A proline in a surface loop lay at the centre of the site on the target, a LytTR family transcriptional regulator from Lactiplantibacillus pentosus. The starting binder, a nanobody of 126 residues, gathered side chains from CDR1, CDR3 and its framework around this ring. All structures and binding effects described here were computed, and none was measured.

Target sequence: MNHTRLNFSKRTVTAKLSEIVVANPSFIRVHRSFAVNVPNIEMMDRSLQMLMMNNGDQIPVARRMLAEVGAIIRSFNAGEGGVIGVQ

Starting nanobody: QVQLVESGGGSVQAGGSLRLSCAASGNTSNIFTHGWFRQAPGKEREGVAALLVFFDKKYYADSVKGRFTVSLDNAKNTVYLQMNSLKPEDTALYYCAAPYLTRSSSTSRRSVYWYWGQGTQVTVSA

Co-folded model of the target and the binder:
């Protein structure tokens, strides 16, 4: 059983990634050990390679994933719900 | 706006196969995930499969893993769910969905809305 630490709006939990993603397809893996729910991202800092989550957690982003995570954030920012910050 | 239209449902005997299609139209450029869900009578809706477009990563519920395959045809903006070795417990109304971020005007809090299709019925007889 593969377990990944998953950041939700109010907490971070350890769970099987496939179970969470099929129920909540807005989750993305950002690091070998972390997946996050994209709407819960407050800000991405590209130079520090990290995400600030709405619950205050700081989540690392693998270097190879920075461009793709940025593209996903831009895709969400084009929607009606507002802007995730990027520095 | 995004519109999702499912097709391909029907009736089959156990052990049979069906392929569901979900055609997406409208402002699809900001869709990064497609999901398939199902709901049987008297049960809660459950996730079946998800496809993350940018990574071409696919996720499945344990109950369908090895039997169902999700795929995307980018040229047609169409997501497929190939369902093999069907069982009576797969009987359900199947929906495709795509999430997007919205913000409450009164609280400025983000939420996730899904665009949903109308559903396509799959019935598997013993």
């Amino acid at each position: 059983m593969n377990h990944t630490r998953l950041n939700f709006s109010k907490r971070t939990v350890t769970a099987k990634l496939s179970e969470i993603v099929v129920a909540n397809p807005s989750f993305i893996r950002v690091h070998r050990s972390f997946a996050v729910n994209v709407p819960n991202i407050e800000m991405m800092d590209r130079s520090l390679q990290m995400l600030m989550m709405n619950n205050g957690d700081q989540i690392p982003v693998a270097r190879r994933m920075l461009a793709e995570v940025g593209a996903i954030i831009r895709s969400f920012n084009a929607g009606e719900g507002g802007v995730i910050g990027v520095q | 706006q995004v519109q999702l239209v499912e097709s391909g449902g029907g009736s089959v005997q156990a052990g049979g196969s069906l392929r569901l299609s979900c055609a997406a139209s409208g402002n699809t450029s900001n869709i990064f995930t497609h999901g398939w869900f199902r709901q049987a009578p008297g049960k809660e809706r459950e996730g079946v499969a998800a496809l993350l477009v940018f990574f071409d990563k696919k996720y499945y519920a344990d109950s369908v893993k090895g039997r169902f395959t999700v795929s995307l045809d980018n040229a047609k903006n169409t997501v497929y769910l190939q369902m093999n070795s069907l069982k009576p417990e797969d009987t359900a109304l199947y929906y495709c969905a795509a999430p997007y971020l919205t913000r409450s005007s009164s609280t400025s809090r983000r939420s996730v809305y899904w665009y949903w299709g109308q559903g396509t019925q799959v019935t598997v007889s013993a």

Residues were numbered sequentially along each chain, without an antibody numbering scheme, which made the target's proline P25. Every swap was made in the binder, on the best design so far.

The first swap, K57T, replaced a CDR2 lysine that had no steady contact with the target. The variant was predicted to be a better binder than the starting design and was carried forward. The threonine only grazed target E68, so the contacts did little to explain the gain, although a short, less flexible side chain may have been easier to accommodate there.

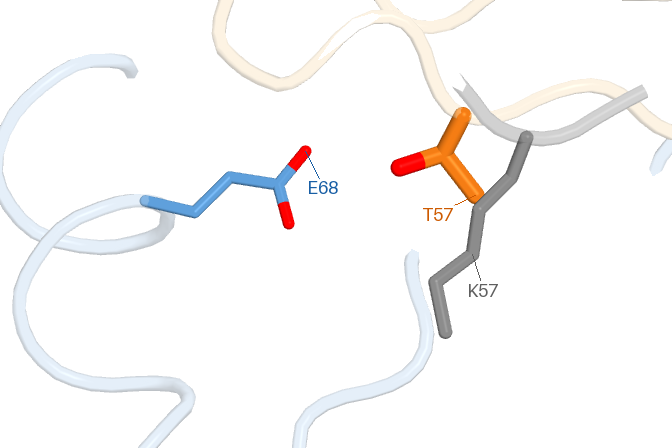
The K57T swap beside target E68, with the old side chain in gray, the new one in orange and the target's residues in blue. These views use one predicted model apiece and draw its polar contacts as dashes; the text counts only contacts that most of the models share.

F55K changed a CDR2 phenylalanine that rested against the target's helical residues A67 and E68. The modelled interface was less stable than that of the best design so far. The lysine still lay against E68 but left A67, while binder F54 shifted from target S75 toward A67 and E68. No salt bridge with the glutamate appeared, which suggested that the added charge could not repay the loss of the ring's surface.

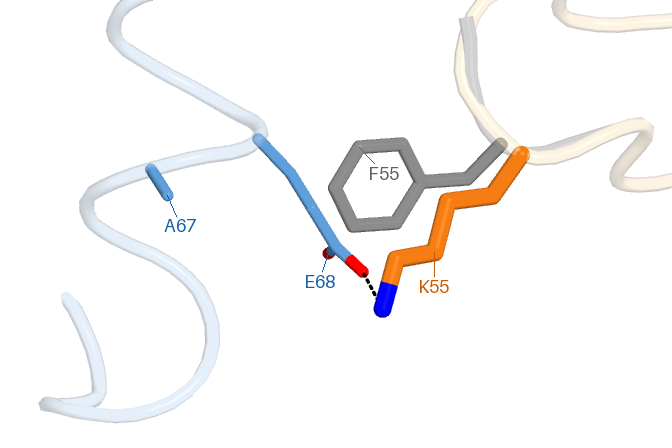
The F55K swap with target A67 and E68.

F54N replaced the neighbouring phenylalanine, which covered target A71, I72 and S75. With this swap in place, the nanobody was predicted to bind less well. The asparagine found no steady partner. Binder L52 picked up target E68 and I72, binder A50 moved from target V21 to V22, and binder Y59 lost target L17. A small polar amide was probably a poor match for this largely nonpolar helix face.

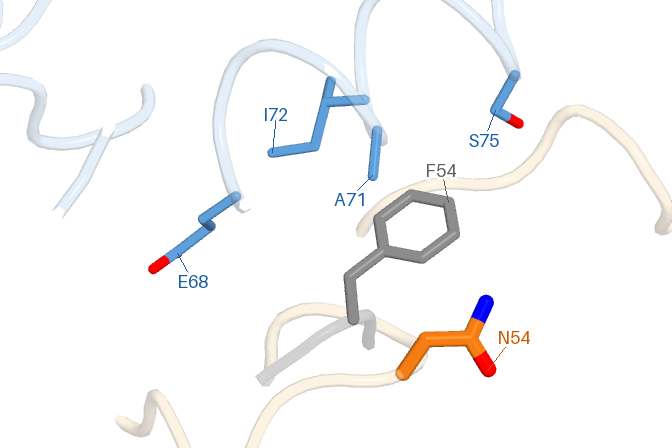
The F54N swap with target E68, A71, I72 and S75.

L52I altered a CDR2 leucine that touched I28 on a target strand. The variant was predicted to be a far worse binder than the best design so far. It could not be placed reliably on the target, so its contacts were unknown. Isoleucine is as large as leucine but branches closer to the backbone, and the position therefore seemed sensitive to shape.

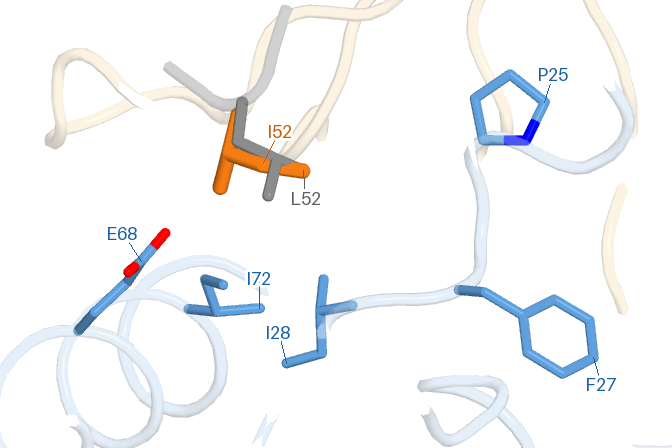
The L52I swap with target P25, F27, I28, E68 and I72.

F55L put an aliphatic side chain in place of the ring lying on target A67 and E68. The computed interface was less stable after the swap. Like lysine, leucine kept the contact with E68 and gave up A67. Hydrophobic character alone was apparently insufficient, and the broad phenyl ring may have been needed to span both residues.

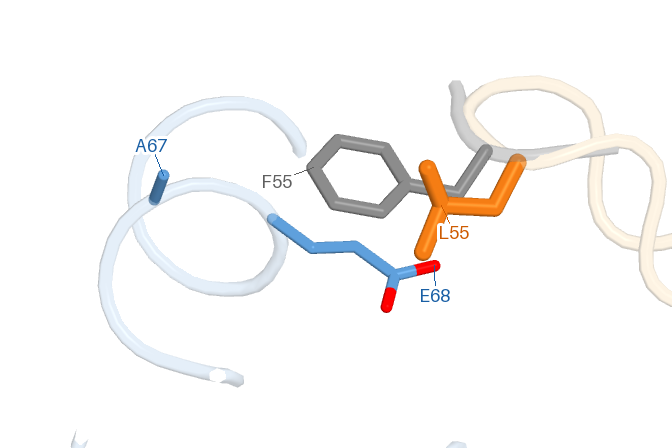
The F55L swap with target A67 and E68.

R110Y removed a CDR3 arginine that formed a salt bridge with target E42 and hydrogen bonds to the backbone of target I41 and V83. With tyrosine in place, binding was expected to be weaker than in the best design so far. The ring lay against target P39, F76 and I84, and binder R109 gained a hydrogen bond to the backbone of target N54. The packing offered by this bulky side chain apparently did not make up for the lost polar bonds.

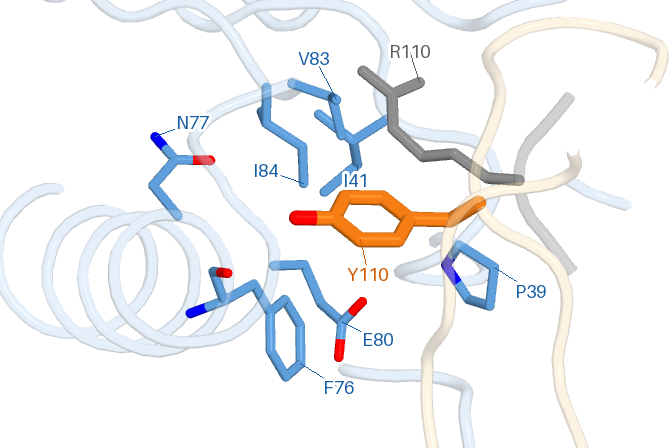
The R110Y swap among target residues including P39, I41, F76, V83 and I84.

S29T added a methyl group to a CDR1 serine whose backbone was hydrogen-bonded to target S75. The variant was predicted to bind about as well as the best design so far and was not kept. The threonine made only marginal contact with S75, while binder A50 gained a contact with target V22. The side chain probably mattered little at a position that had engaged the target through its main chain.

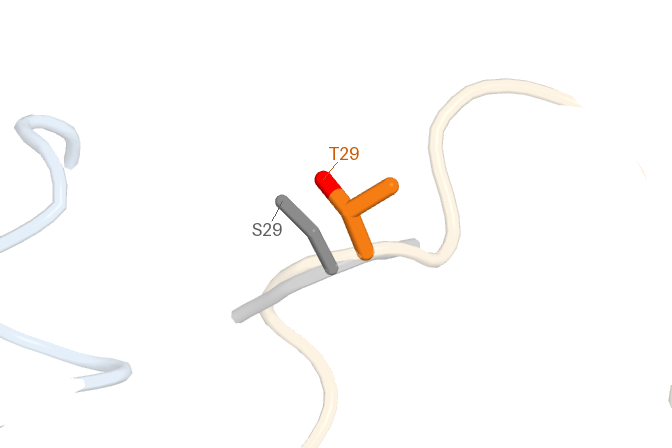
The S29T swap, with no target residue near enough to be drawn.

L52W placed the largest aromatic side chain where leucine met target I28. The modelled interface was far less stable, and no dependable binding arrangement emerged. The indole may have been too large for the space between CDR2 and the target, although there were no reliable contacts to confirm this.

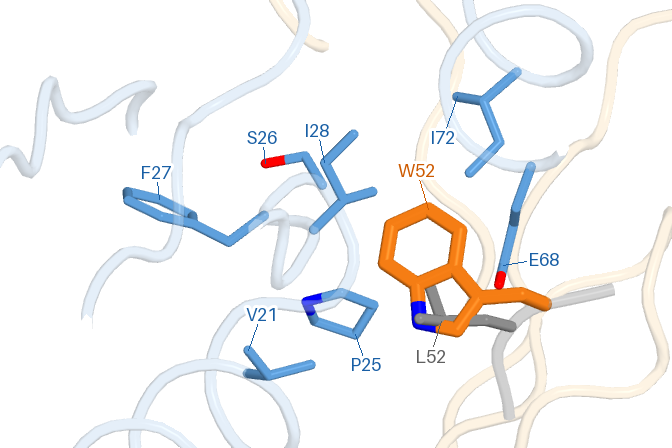
The L52W swap among target residues including V21, P25, I28, E68 and I72.

R110P again replaced the arginine that bonded to target E42 and to the backbone of I41 and V83. With proline in place, the nanobody was predicted to bind better, and this variant, which also carried K57T, became the best design so far. The proline nestled against target P39, F76, V83 and I84. Elsewhere, binder N30 gained a hydrogen bond to target S75, binder Y59 exchanged target L17 for R29, binder A50 moved from target V21 to V22, and binder F32 lost target F76.

Tyrosine had reached much the same nonpolar patch, so reaching it was evidently not enough. The compact proline ring may have fitted more closely, and its restricted backbone may have steadied CDR3, together outweighing the loss of the arginine's bonds.

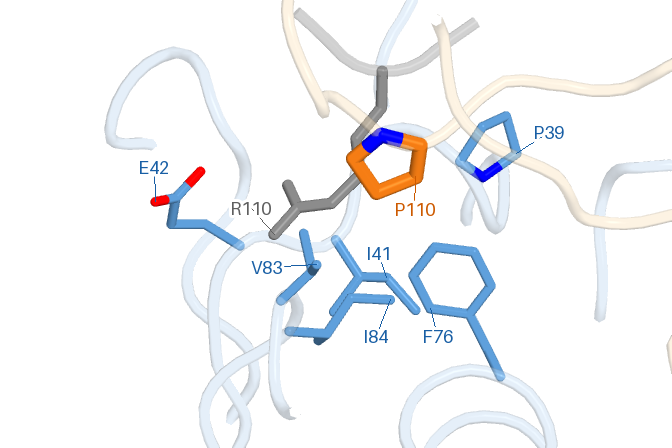
The R110P swap with target P39, I41, E42, F76, V83 and I84.

Y59L changed the CDR2 tyrosine that now lay across target S18, V21 and R29. The variant was predicted to be a far worse binder than the best design so far, with no well-defined position on the target. The tyrosine had linked a target helix to a strand, and leucine probably lacked the length and flat surface to do the same.

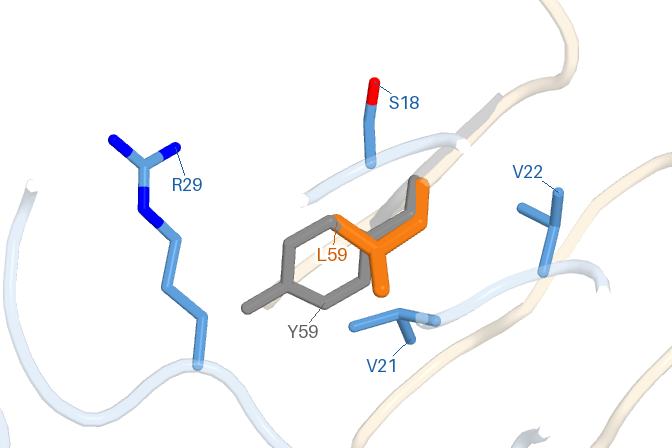
The Y59L variant laid onto the earlier design's pose, with target S18, V21, V22 and R29.

L52Y replaced the leucine that by this stage touched both I28 and E68 of the target. The computed interface was far less stable after the swap. The tyrosine pressed against target V21 and I28 and formed a hydrogen bond to the backbone of target F27. However, binder F55 lost target A67, and binder T57 lost a hydrogen bond that it had by then formed with target E68. The large ring seemed to win its own contacts by displacing its CDR2 neighbours.

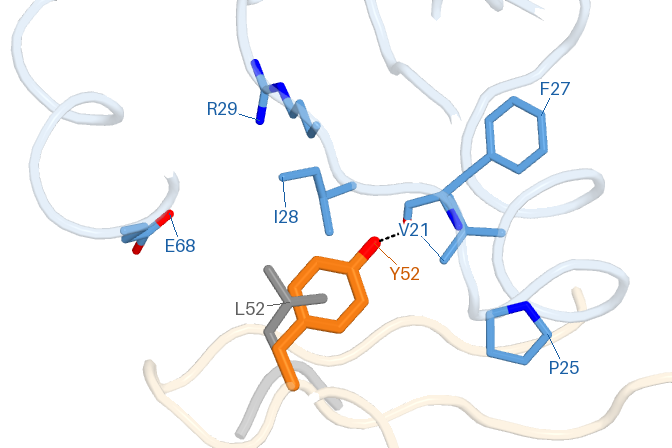
The L52Y swap with target V21, P25, F27, I28, R29 and E68.

L52T substituted a smaller, polar residue for the same leucine between target I28 and E68. With threonine in place, the nanobody was expected to bind better, and the swap was carried forward with K57T and R110P. The threonine lay against E68 and formed a hydrogen bond with it, while neither it nor binder F32 touched I28 any longer.

A small side chain whose hydroxyl could serve the glutamate appeared to suit this cramped spot. Threonine branches next to the backbone just as isoleucine does, so branching alone was unlikely to explain the L52I result. Isoleucine, tested in an earlier design, had combined that branch with greater bulk and no hydroxyl.

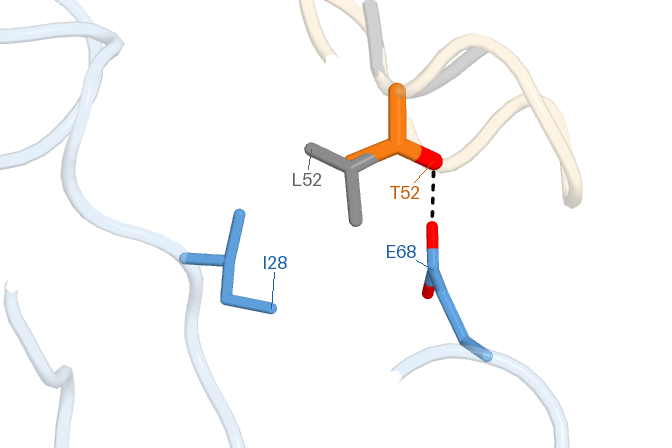
The L52T swap with target I28 and E68.

F32L shortened a CDR1 phenylalanine seated among target S26, V38 and I72. The variant was predicted to bind far less well than the best design so far, and its placement on the target was uncertain. The ring had joined a loop and two helices of the target, probably filling a hollow that leucine could not.

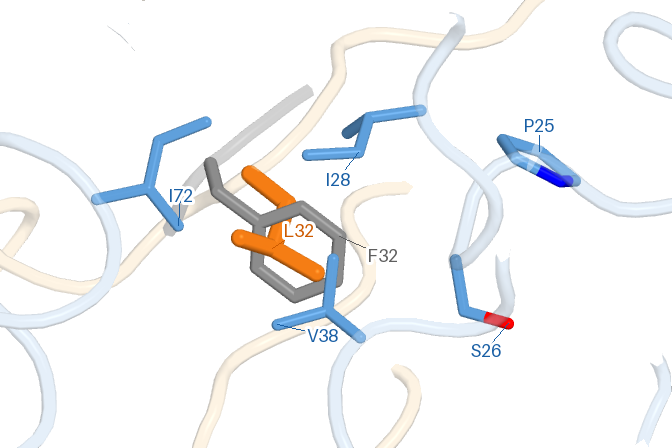
The F32L swap with target P25, S26, I28, V38 and I72.

W114Y exchanged one aromatic residue for another where CDR3 rested on target P25 and S26. The modelled interface was far less stable, and no trustworthy complex was obtained. Proline rings pack favorably against aromatic faces, and the broad indole may have covered P25 in a way that the smaller phenol could not.

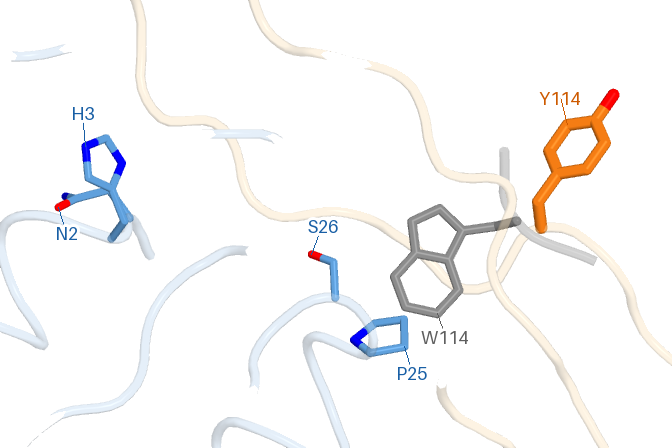
The W114Y swap with target N2, H3, P25 and S26.

P99V replaced a CDR3 proline in contact with target S26. With valine in place, predicted binding was far weaker, and the nanobody took up no clear position. The modest contact of the proline hardly explained so large an effect. Its ring may also have set the backbone path at the base of CDR3.

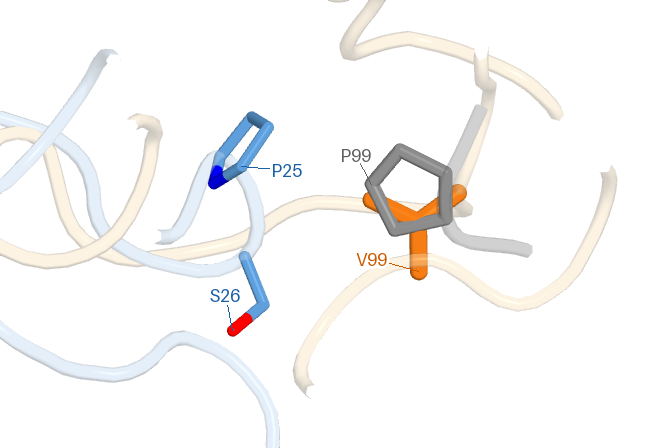
The P99V variant laid onto the earlier design's pose, with target P25 and S26.

F54V reduced the side chain that covered target A71, I72 and S75. The variant was predicted to be about as good a binder as the best design so far, and the phenylalanine was retained. Valine touched target E68 and A71, and the backbone of binder F55 gained a hydrogen bond to E68 as binder T57 lost its own. Set against the earlier asparagine variant, this suggested that position 54 needed nonpolar contact more than an aromatic ring.

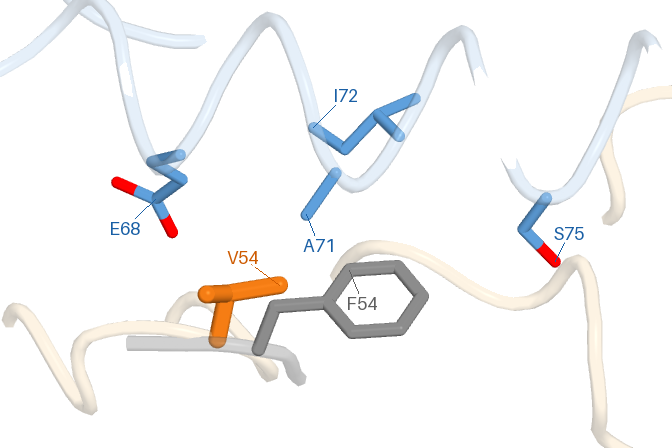
The F54V swap with target E68, A71, I72 and S75.

Y59S removed the ring that lay on target S18, V21 and R29 and now also formed a hydrogen bond to the R29 backbone. The computed interface was far less stable, with no reliable binding geometry. Serine kept a hydroxyl but presumably held it much too close to the binder's backbone. Together with Y59L, this implied that neither a nonpolar side chain nor a short polar one could stand in for the whole tyrosine.

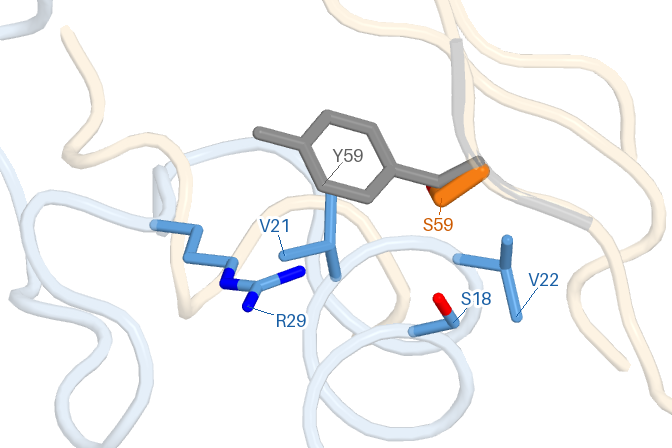
The Y59S variant laid onto the earlier design's pose, with target S18, V21, V22 and R29.

The best design overall carried L52T, K57T and R110P. It was predicted to bind far better than the starting nanobody, and its interface was modelled with confidence.

Final nanobody: QVQLVESGGGSVQAGGSLRLSCAASGNTSNIFTHGWFRQAPGKEREGVAALTVFFDTKYYADSVKGRFTVSLDNAKNTVYLQMNSLKPEDTALYYCAAPYLTRSSSTSRPSVYWYWGQGTQVTVSA

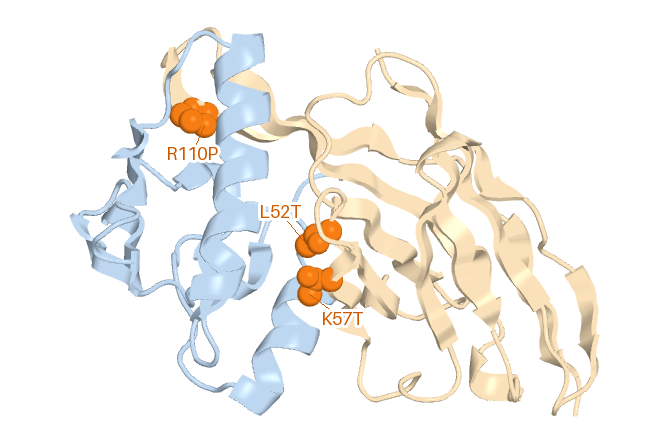
The whole final complex, with the target in pale blue, the binder in pale orange and the side chains that differ from the start as orange spheres.

The predictions favored a binder that kept its large aromatic residues: F32 against target S26, V38 and I72, Y59 across target S18, V21 and R29, and W114 on target P25 and S26. Binder P99, also beside S26, appeared similarly important. Every swap tried at these positions was strongly disfavored, even the conservative ones. Binder T33 and F37 also touched target P25, and binder L101 lay on target V38, P39 and F76, but these positions were not varied.

Along the target helix bearing E68, the predictions favored threonines at binder positions 52 and 57, both hydrogen-bonded to that glutamate in the final model. They also favored phenylalanine at 55 and a nonpolar residue, phenylalanine or valine, at 54. At the target patch formed by P39, F76, V83 and I84, a compact proline at binder position 110 was preferred to arginine or tyrosine, and binder R109 supplied a salt bridge to target E42 in the final design. Binder position 29 accepted serine or threonine. The changes to avoid were isoleucine or a large aromatic ring at 52, asparagine at 54, lysine or leucine at 55, and smaller side chains in place of the aromatic anchors.